Fitting a Minibinder to the Helices of an HPt Domain

How does a small protein cover a helical surface where oily side chains lie among charged ones? Burying the former pays, but taking water from the latter has a cost. The surface here belonged to an HPt domain-containing protein from a Candidatus Rokubacteria bacterium.

The target sequence: MAEQDVDGECPIDLESAREYAGDDEALLCELFAVFLREARGHVTALRDAFRAGRAGDVMDLAHTLKGSLRLLGAPATALLAEQLEIGGRSSQLEGLGPVVEQFDREMARLFQWVETRLTTPAPGKTIAPETA

The starting binder, 66 residues long: MSEEERRREEERRKKLKEFRKKLIEAKKNGNFAAVLLELFDELRKDEDYKKAQKEFNRVVKRVLAA

Predicted complex (target, then binder):
């Protein structure tokens, strides 16, 4: 039995993101663009550091991604980054493979959503008489 | 302008100059978003955050445009 799911989940809390940009739509879009430019490389580097057992790099990259995700308004994904940061800081990477895999999936969802948001024209409202 | 108001304004001005320097470096290092978040967290301590935010957002746009 499927629960009645509402519309697909936006992975971003847009109210949180607007706390930084305010009503400045252009700035908000610039911050989304910055996220796309920077975070892809950070995710790749994080995965490489994890595979190599470079705990210090995992800590640093996860810390950076946590900040980027909080700015973007993605706190659930930021919590995954925090788990990786803690593991890196304590040099305890054992058992974090599933967290890295979940983090990669969530980041892929975010990248797709942000790209779509930046390339989708804002819907225009056209008022047309229904009976004329 | 009161002495308190002038001191607060000077303090904000100095803080935003430091923030700009940090953002310029962060842009070069590819850490702009994370540094920006940290600077917003510090900026929230300003008693007039809305005004501080508007001023800082102009700084952010300038750094991104450069």
């Amino acid at each position: 039995m499927a629960e009645q799911d509402v519309d697909g989940e936006c992975p971003i809390d847009l109210e949180s993101a607007r706390e930084y940009a305010g009503d400045d739509e252009a700035l908000l879009c610039e911050l989304f663009a910055v996220f796309l430019r920077e975070a892809r490389g950070h995710v790749t580097a994080l995965r490489d550091a994890f595979r190599a057992g470079r705990a210090g790099d995992v800590m640093d990259l996860a810390h950076t991604l946590k900040g980027s995700l909080r700015l973007l308004g993605a706190p659930a994904t930021a919590l995954l980054a925090e788990q990786l940061e803690i593991g890196g800081r304590s040099s305890q990477l054992e058992g974090l493979g599933p967290v890295v895999e979940q983090f990669d999936r969530e980041m892929a969802r975010l990248f797709q959503w942000v790209e779509t948001r930046l390339t989708t024209p804002a819907p225009g409202k056209t008022i047309a008489p229904e009976t004329a | 302008m009161s002495e308190e108001e002038r001191r607060r304004e000077e303090e904000r001005r100095k803080k935003l100059k430091e923030f700009r320097k940090k953002l310029i470096e962060a842009k070069k290092n590819g850490n702009f978003a994370a540094v920006l978040l940290e600077l917003f967290d510090e900026l929230r301590k300003d008693e007039d955050y809305k005004k501080a935010q508007k001023e800082f957002n102009r700084v952010v746009k300038r750094v991104l445009a450069a």

Every structure and outcome was computed, and nothing was measured in a laboratory. Each variant was built on, and compared with, the best design up to that point, the parent sequence.

All told, the A26M/A34R variant was predicted to bind more weakly. Position 26, in the binder's first helix, only grazed target E38 with either side chain. In the second helix, R34 kept alanine's packing on target T64, hydrogen-bonded to it and reached H63, but binder L36 and L37 lost some packing. Neither substitution could be blamed alone.

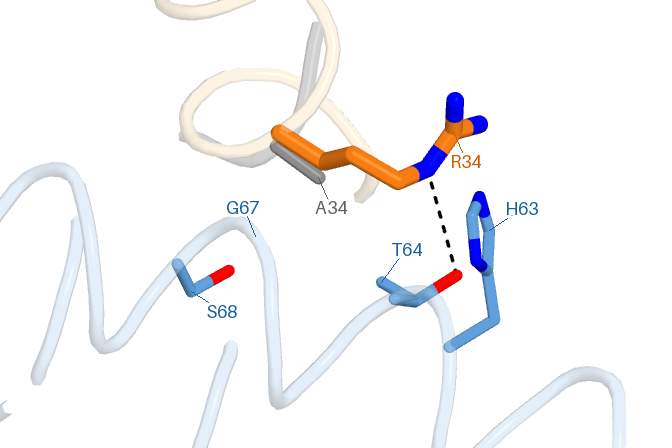
A34R near target H63 and T64, with the old side chain gray, the new one orange and target residues blue. Each close-up shows one of several predicted models, with close polar atoms joined by dashes; some don't hold up in repeat predictions, and the text doesn't count them.

K61Q, in the third helix, was likely a setback. Lysine had formed a salt bridge with target D24 while resting on L27. Glutamine kept the packing but offered only a neutral hydrogen bond, suggesting that the charge mattered.

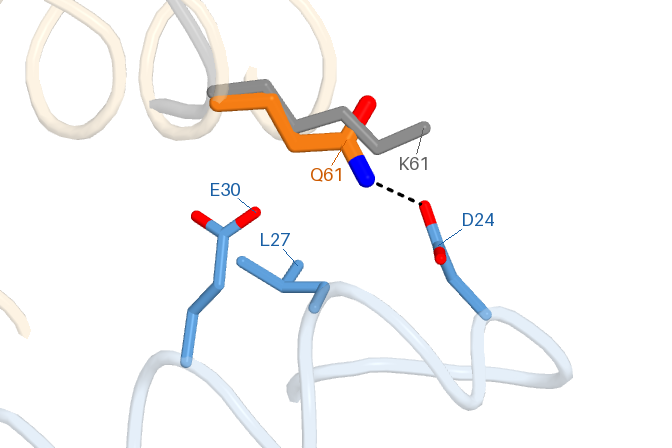
K61Q beside target D24, L27 and E30.

The K61Y variant showed reduced binding in the prediction. Tyrosine lay against target A26 and L27, but that surface apparently could not repay the lost salt bridge.

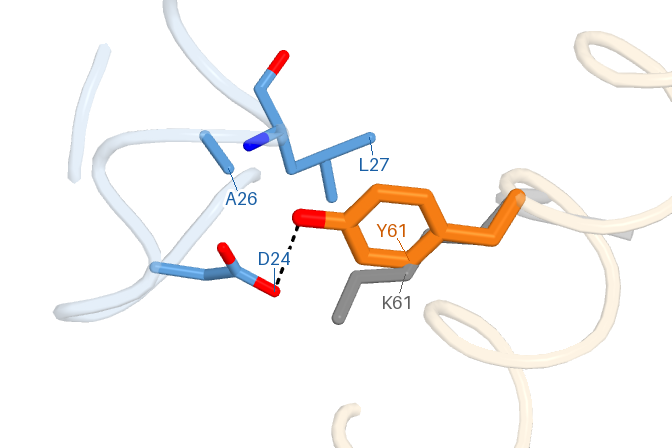
K61Y with target D24, A26 and L27.

K61I made predicted binding weaker. Isoleucine still touched target L27 but had nothing to offer D24, again pointing to the missing charge. The parent sequence kept its lysine.

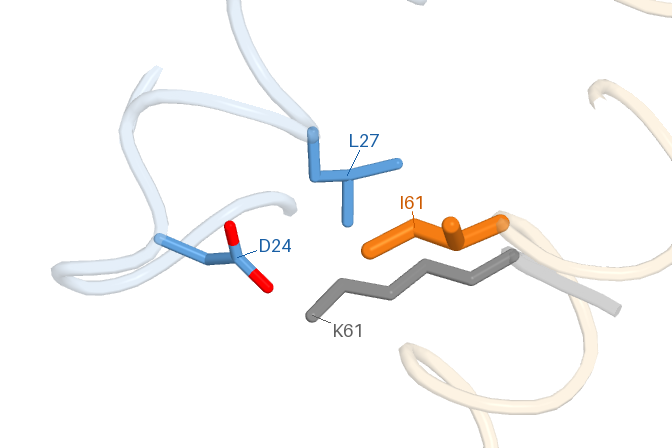
K61I next to target D24 and L27.

With G30H/F32R, modelled binding deteriorated sharply versus the parent sequence. The backbone of G30, in the loop before the second helix, had hydrogen-bonded to target H42, while F32 had covered V34 and bonded to E38 through its backbone. The variant could not be placed reliably, so its contacts offered no explanation.

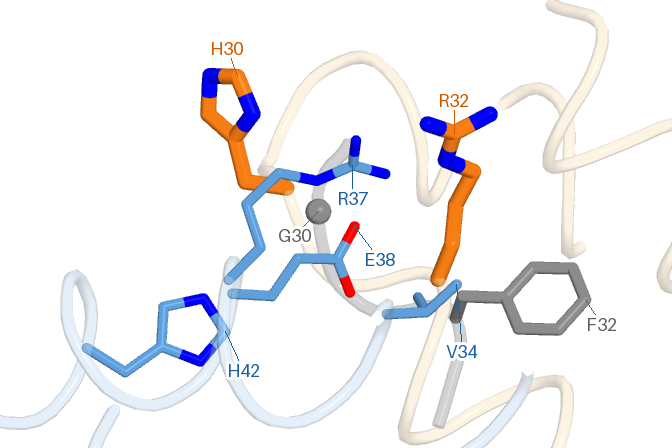
G30H/F32R near target V34, E38 and H42.

L36K, compared with the parent sequence, was predicted to reduce affinity greatly. Leucine had sat between target L31 and L71. Lysine held only L31, and binder F40 also lost L71. A charge was probably costly among these leucines.

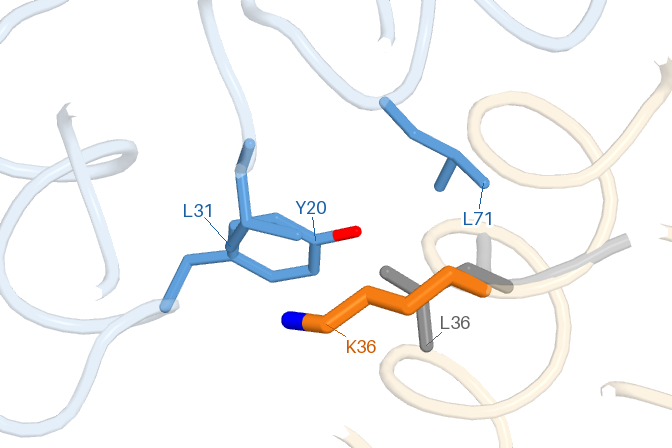
L36K among target Y20, L31 and L71.

Overall, the A33R variant bound more weakly in the model. Alanine had rested on target S68, its backbone bonded to E38. Arginine kept both, added hydrogen bonds and reached V34, F35, L71 and L72, while binder L37 lost L71. Burying a large, charged group in oily surroundings may have cost more than the new contacts returned.

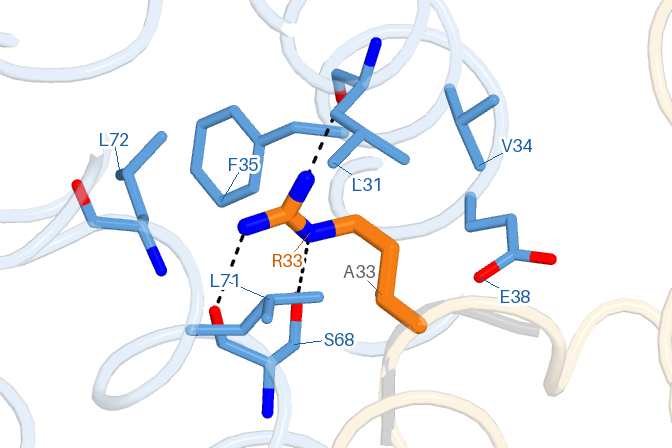
A33R amid target V34, F35, E38, S68, L71 and L72.

L36H was probably a step backward. Like lysine, histidine kept target L31 but lost L71, and binder A34, L37 and F40 also shed packing. Polarity seemed to suit this position poorly, even without a full charge.

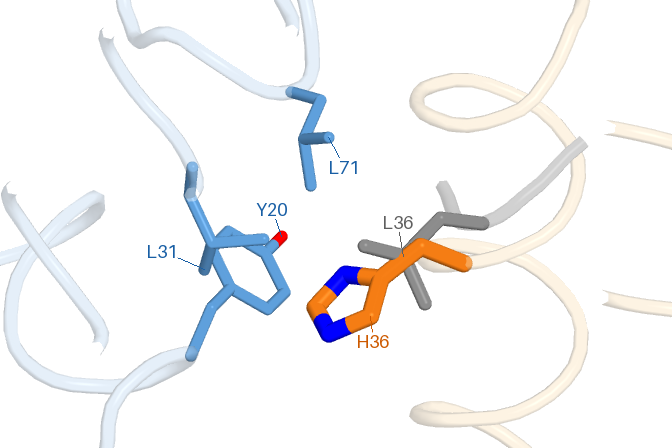
L36H with target Y20, L31 and L71.

The G30A/N31R variant showed greatly reduced predicted binding. A30 retained the backbone bond to target H42 and touched E38. R31, at the start of the second helix, kept its backbone bond to E38 but lost asparagine's hydrogen bond to H42. That loss, or crowding where glycine had been, could have been responsible. The starting design remained the parent sequence.

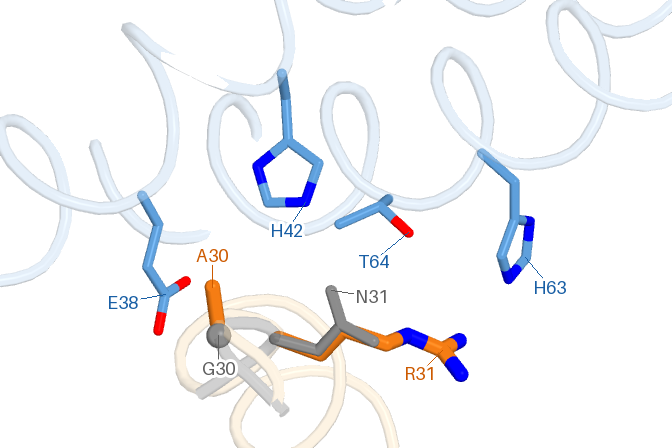
G30A/N31R beside target E38 and H42.

L37Y made computed binding stronger. Midway along the second helix, tyrosine met the same target residues as leucine: Y20, G67, R70 and L71. Its broad ring plausibly covered the opening left by the glycine more fully. Binder E38 also gained a hydrogen bond to target H63, although L36 slipped off target L31. This variant became the parent sequence.

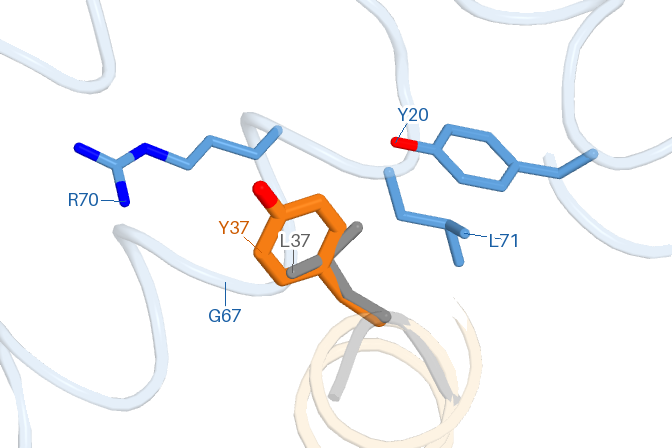
L37Y against target Y20, G67, R70 and L71.

For A33R/L64K, predicted binding fell steeply. A33 had nestled against target S68, and L64, near the end of the third helix, against V34. No dependable complex emerged. Arginine at 33 had already been unfavorable alone, but the lysine's share could not be separated.

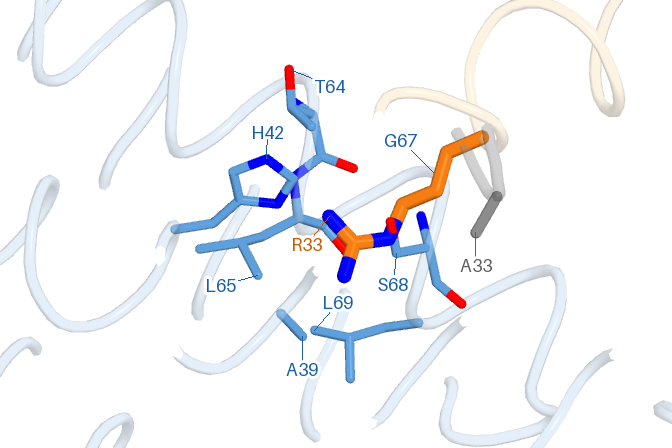
A33R, laid onto the earlier design's pose, near target H42, T64 and S68.

F40V/D41E, set against the parent sequence, was predicted to enhance affinity. In the second helix, valine kept phenylalanine's packing on target Y20. Aspartate had made no consistent contact, whereas the longer glutamate hydrogen-bonded to Y20, and binder L36 regained target L31. The smaller valine may have left room for glutamate to reach, though neither was tried alone. Both were carried forward.

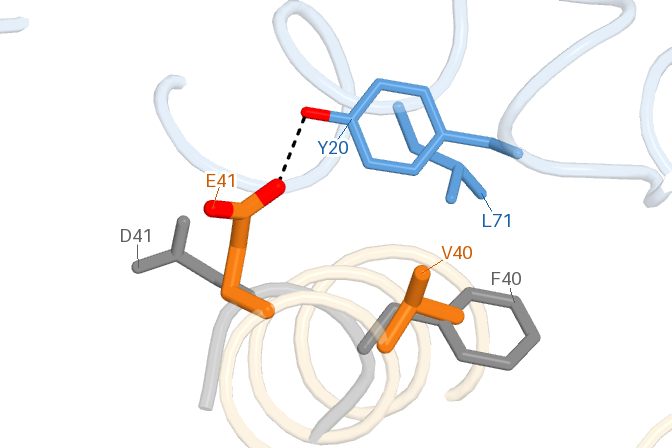
F40V/D41E with target Y20 and L71.

Taken together, F32H/Y37Q was predicted to bind far more weakly. Polar side chains replaced the rings that had covered target V34 and the patch around G67 and L71. Lost hydrophobic burial was a reasonable suspect, but the model found no trustworthy arrangement to examine.

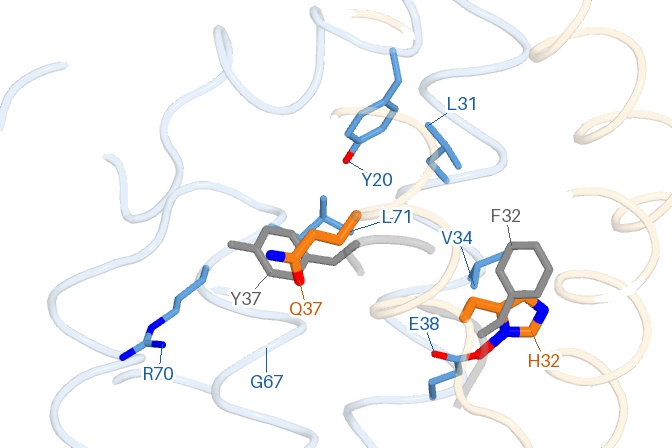
F32H/Y37Q near target Y20, V34, G67, R70 and L71.

Q53R, in the third helix, was likely a wash. Like glutamine, arginine touched target G22 and hydrogen-bonded to the backbone of E19. It also reached the backbone of Y20, while binder N57 shifted its bond from target A21 to G22 and left L27. These changes may have cancelled, and Q53 stayed.

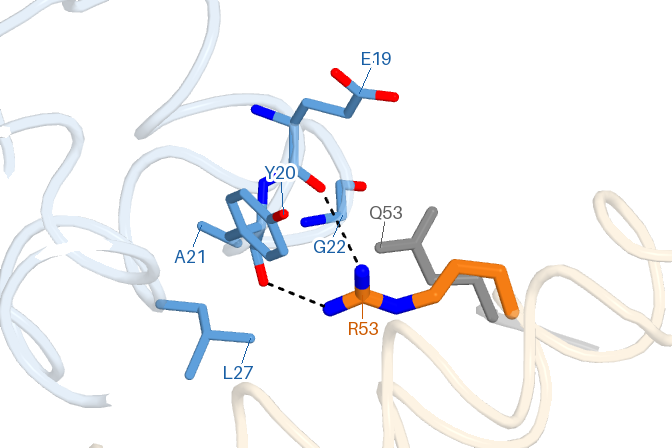
Q53R beside target E19, Y20 and G22.

The A33K/K61V variant showed much poorer predicted binding, with no reliable placement on the target. It put a long, charged chain where alanine had met target S68 and removed the charge that had paired with D24. Both echoed earlier setbacks, though their separate effects were unknown.

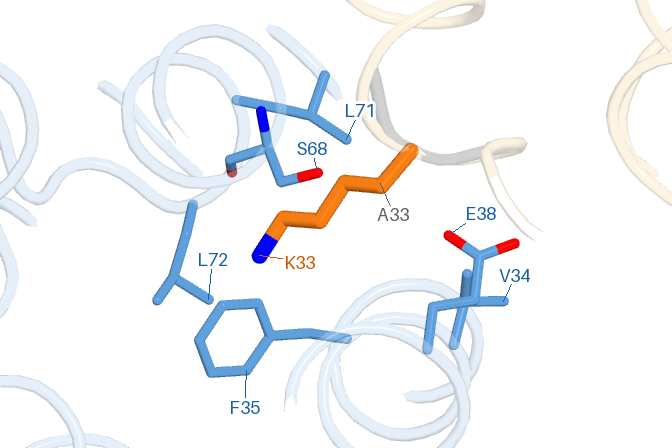
A33K, laid onto the earlier design's pose, near target F35, E38, S68 and L71.

V60M weakened modelled binding. Valine, in the third helix, had only brushed target L27. Methionine packed against L27 and L31, but binder N57 lost its hydrogen bond to the backbone of target A21. The extra bulk may have nudged the helix, though the contacts did not settle this.

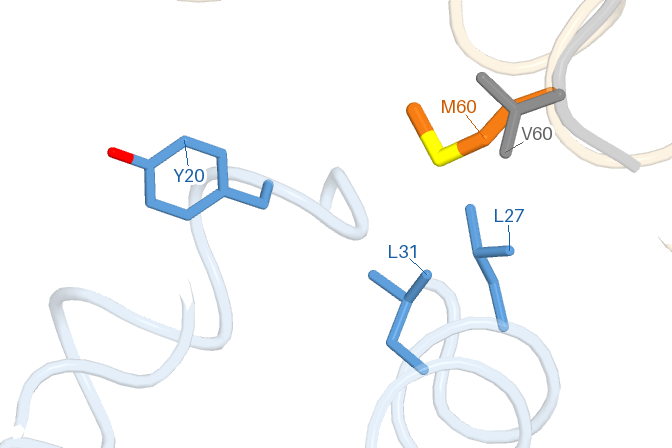
V60M with target Y20, L27 and L31.

With R44K, predicted binding held steady versus the parent sequence. Arginine, late in the second helix, had formed a salt bridge with target E19, while lysine merely skimmed E19 and Y20. That bridge apparently contributed little, perhaps because water competed for it. R44 was retained.

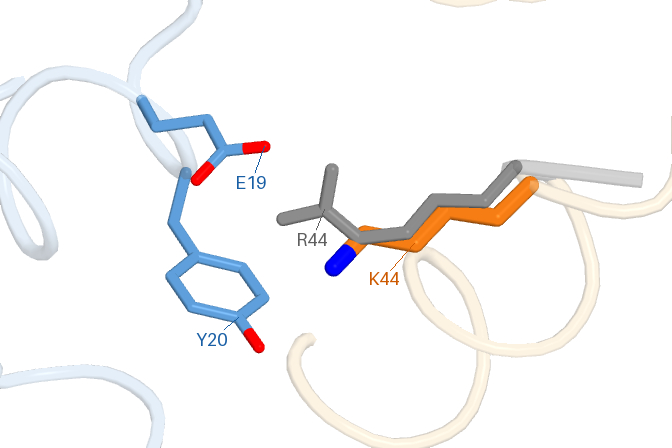
R44K near target E19 and Y20.

F32L/Y37D, relative to the parent sequence, was predicted to reduce affinity greatly. L32 preserved phenylalanine's contacts with target V34 and E38. D37 gained a salt bridge to target R70 but let go of Y20 and L71, and binder E41 lost its bond to Y20. This suggested that a charge pair could not replace the ring, although the leucine might also have contributed.

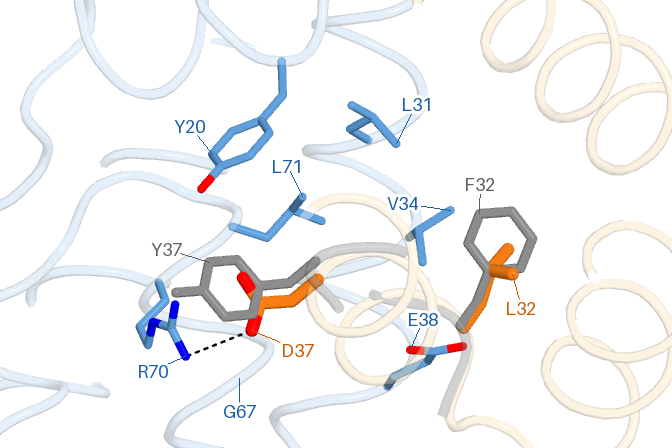
F32L/Y37D among target Y20, V34, G67, R70 and L71.

The best design therefore carried L37Y/F40V/D41E, and it was predicted to bind far better than the start, with a confidently modelled interface.

Its sequence: MSEEERRREEERRKKLKEFRKKLIEAKKNGNFAAVLYELVEELRKDEDYKKAQKEFNRVVKRVLAA

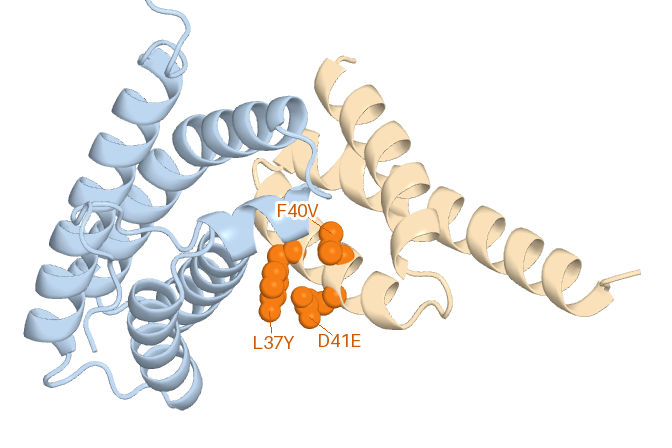
The whole final complex, with the target pale blue, the binder pale orange and side chains that differ from the start as orange spheres.

So what did this target want? The predictions favored a largely nonpolar core on the binder's second helix: a small alanine at 33 against target S68, leucine at 36 between L31 and L71, and tyrosine at 37 across Y20, G67, R70 and L71. Binder V40 and E41, as a pair, suited target Y20.

Around that core, the predictions favored keeping binder G30, N31 and F32, which held target H42, E38 and V34, although these were only ever changed alongside another residue. Lysine at 61 was preferred for its pairing with target D24, whereas positions 44 and 53 each tolerated another long, positively charged side chain.

The changes to avoid, by these predictions, were long charged residues at 33, polar ones at 36 and probably 37, loss of the charge at 61, and methionine's extra bulk at 60. Additional contacts helped little if they came with a buried charge or disturbed their neighbors.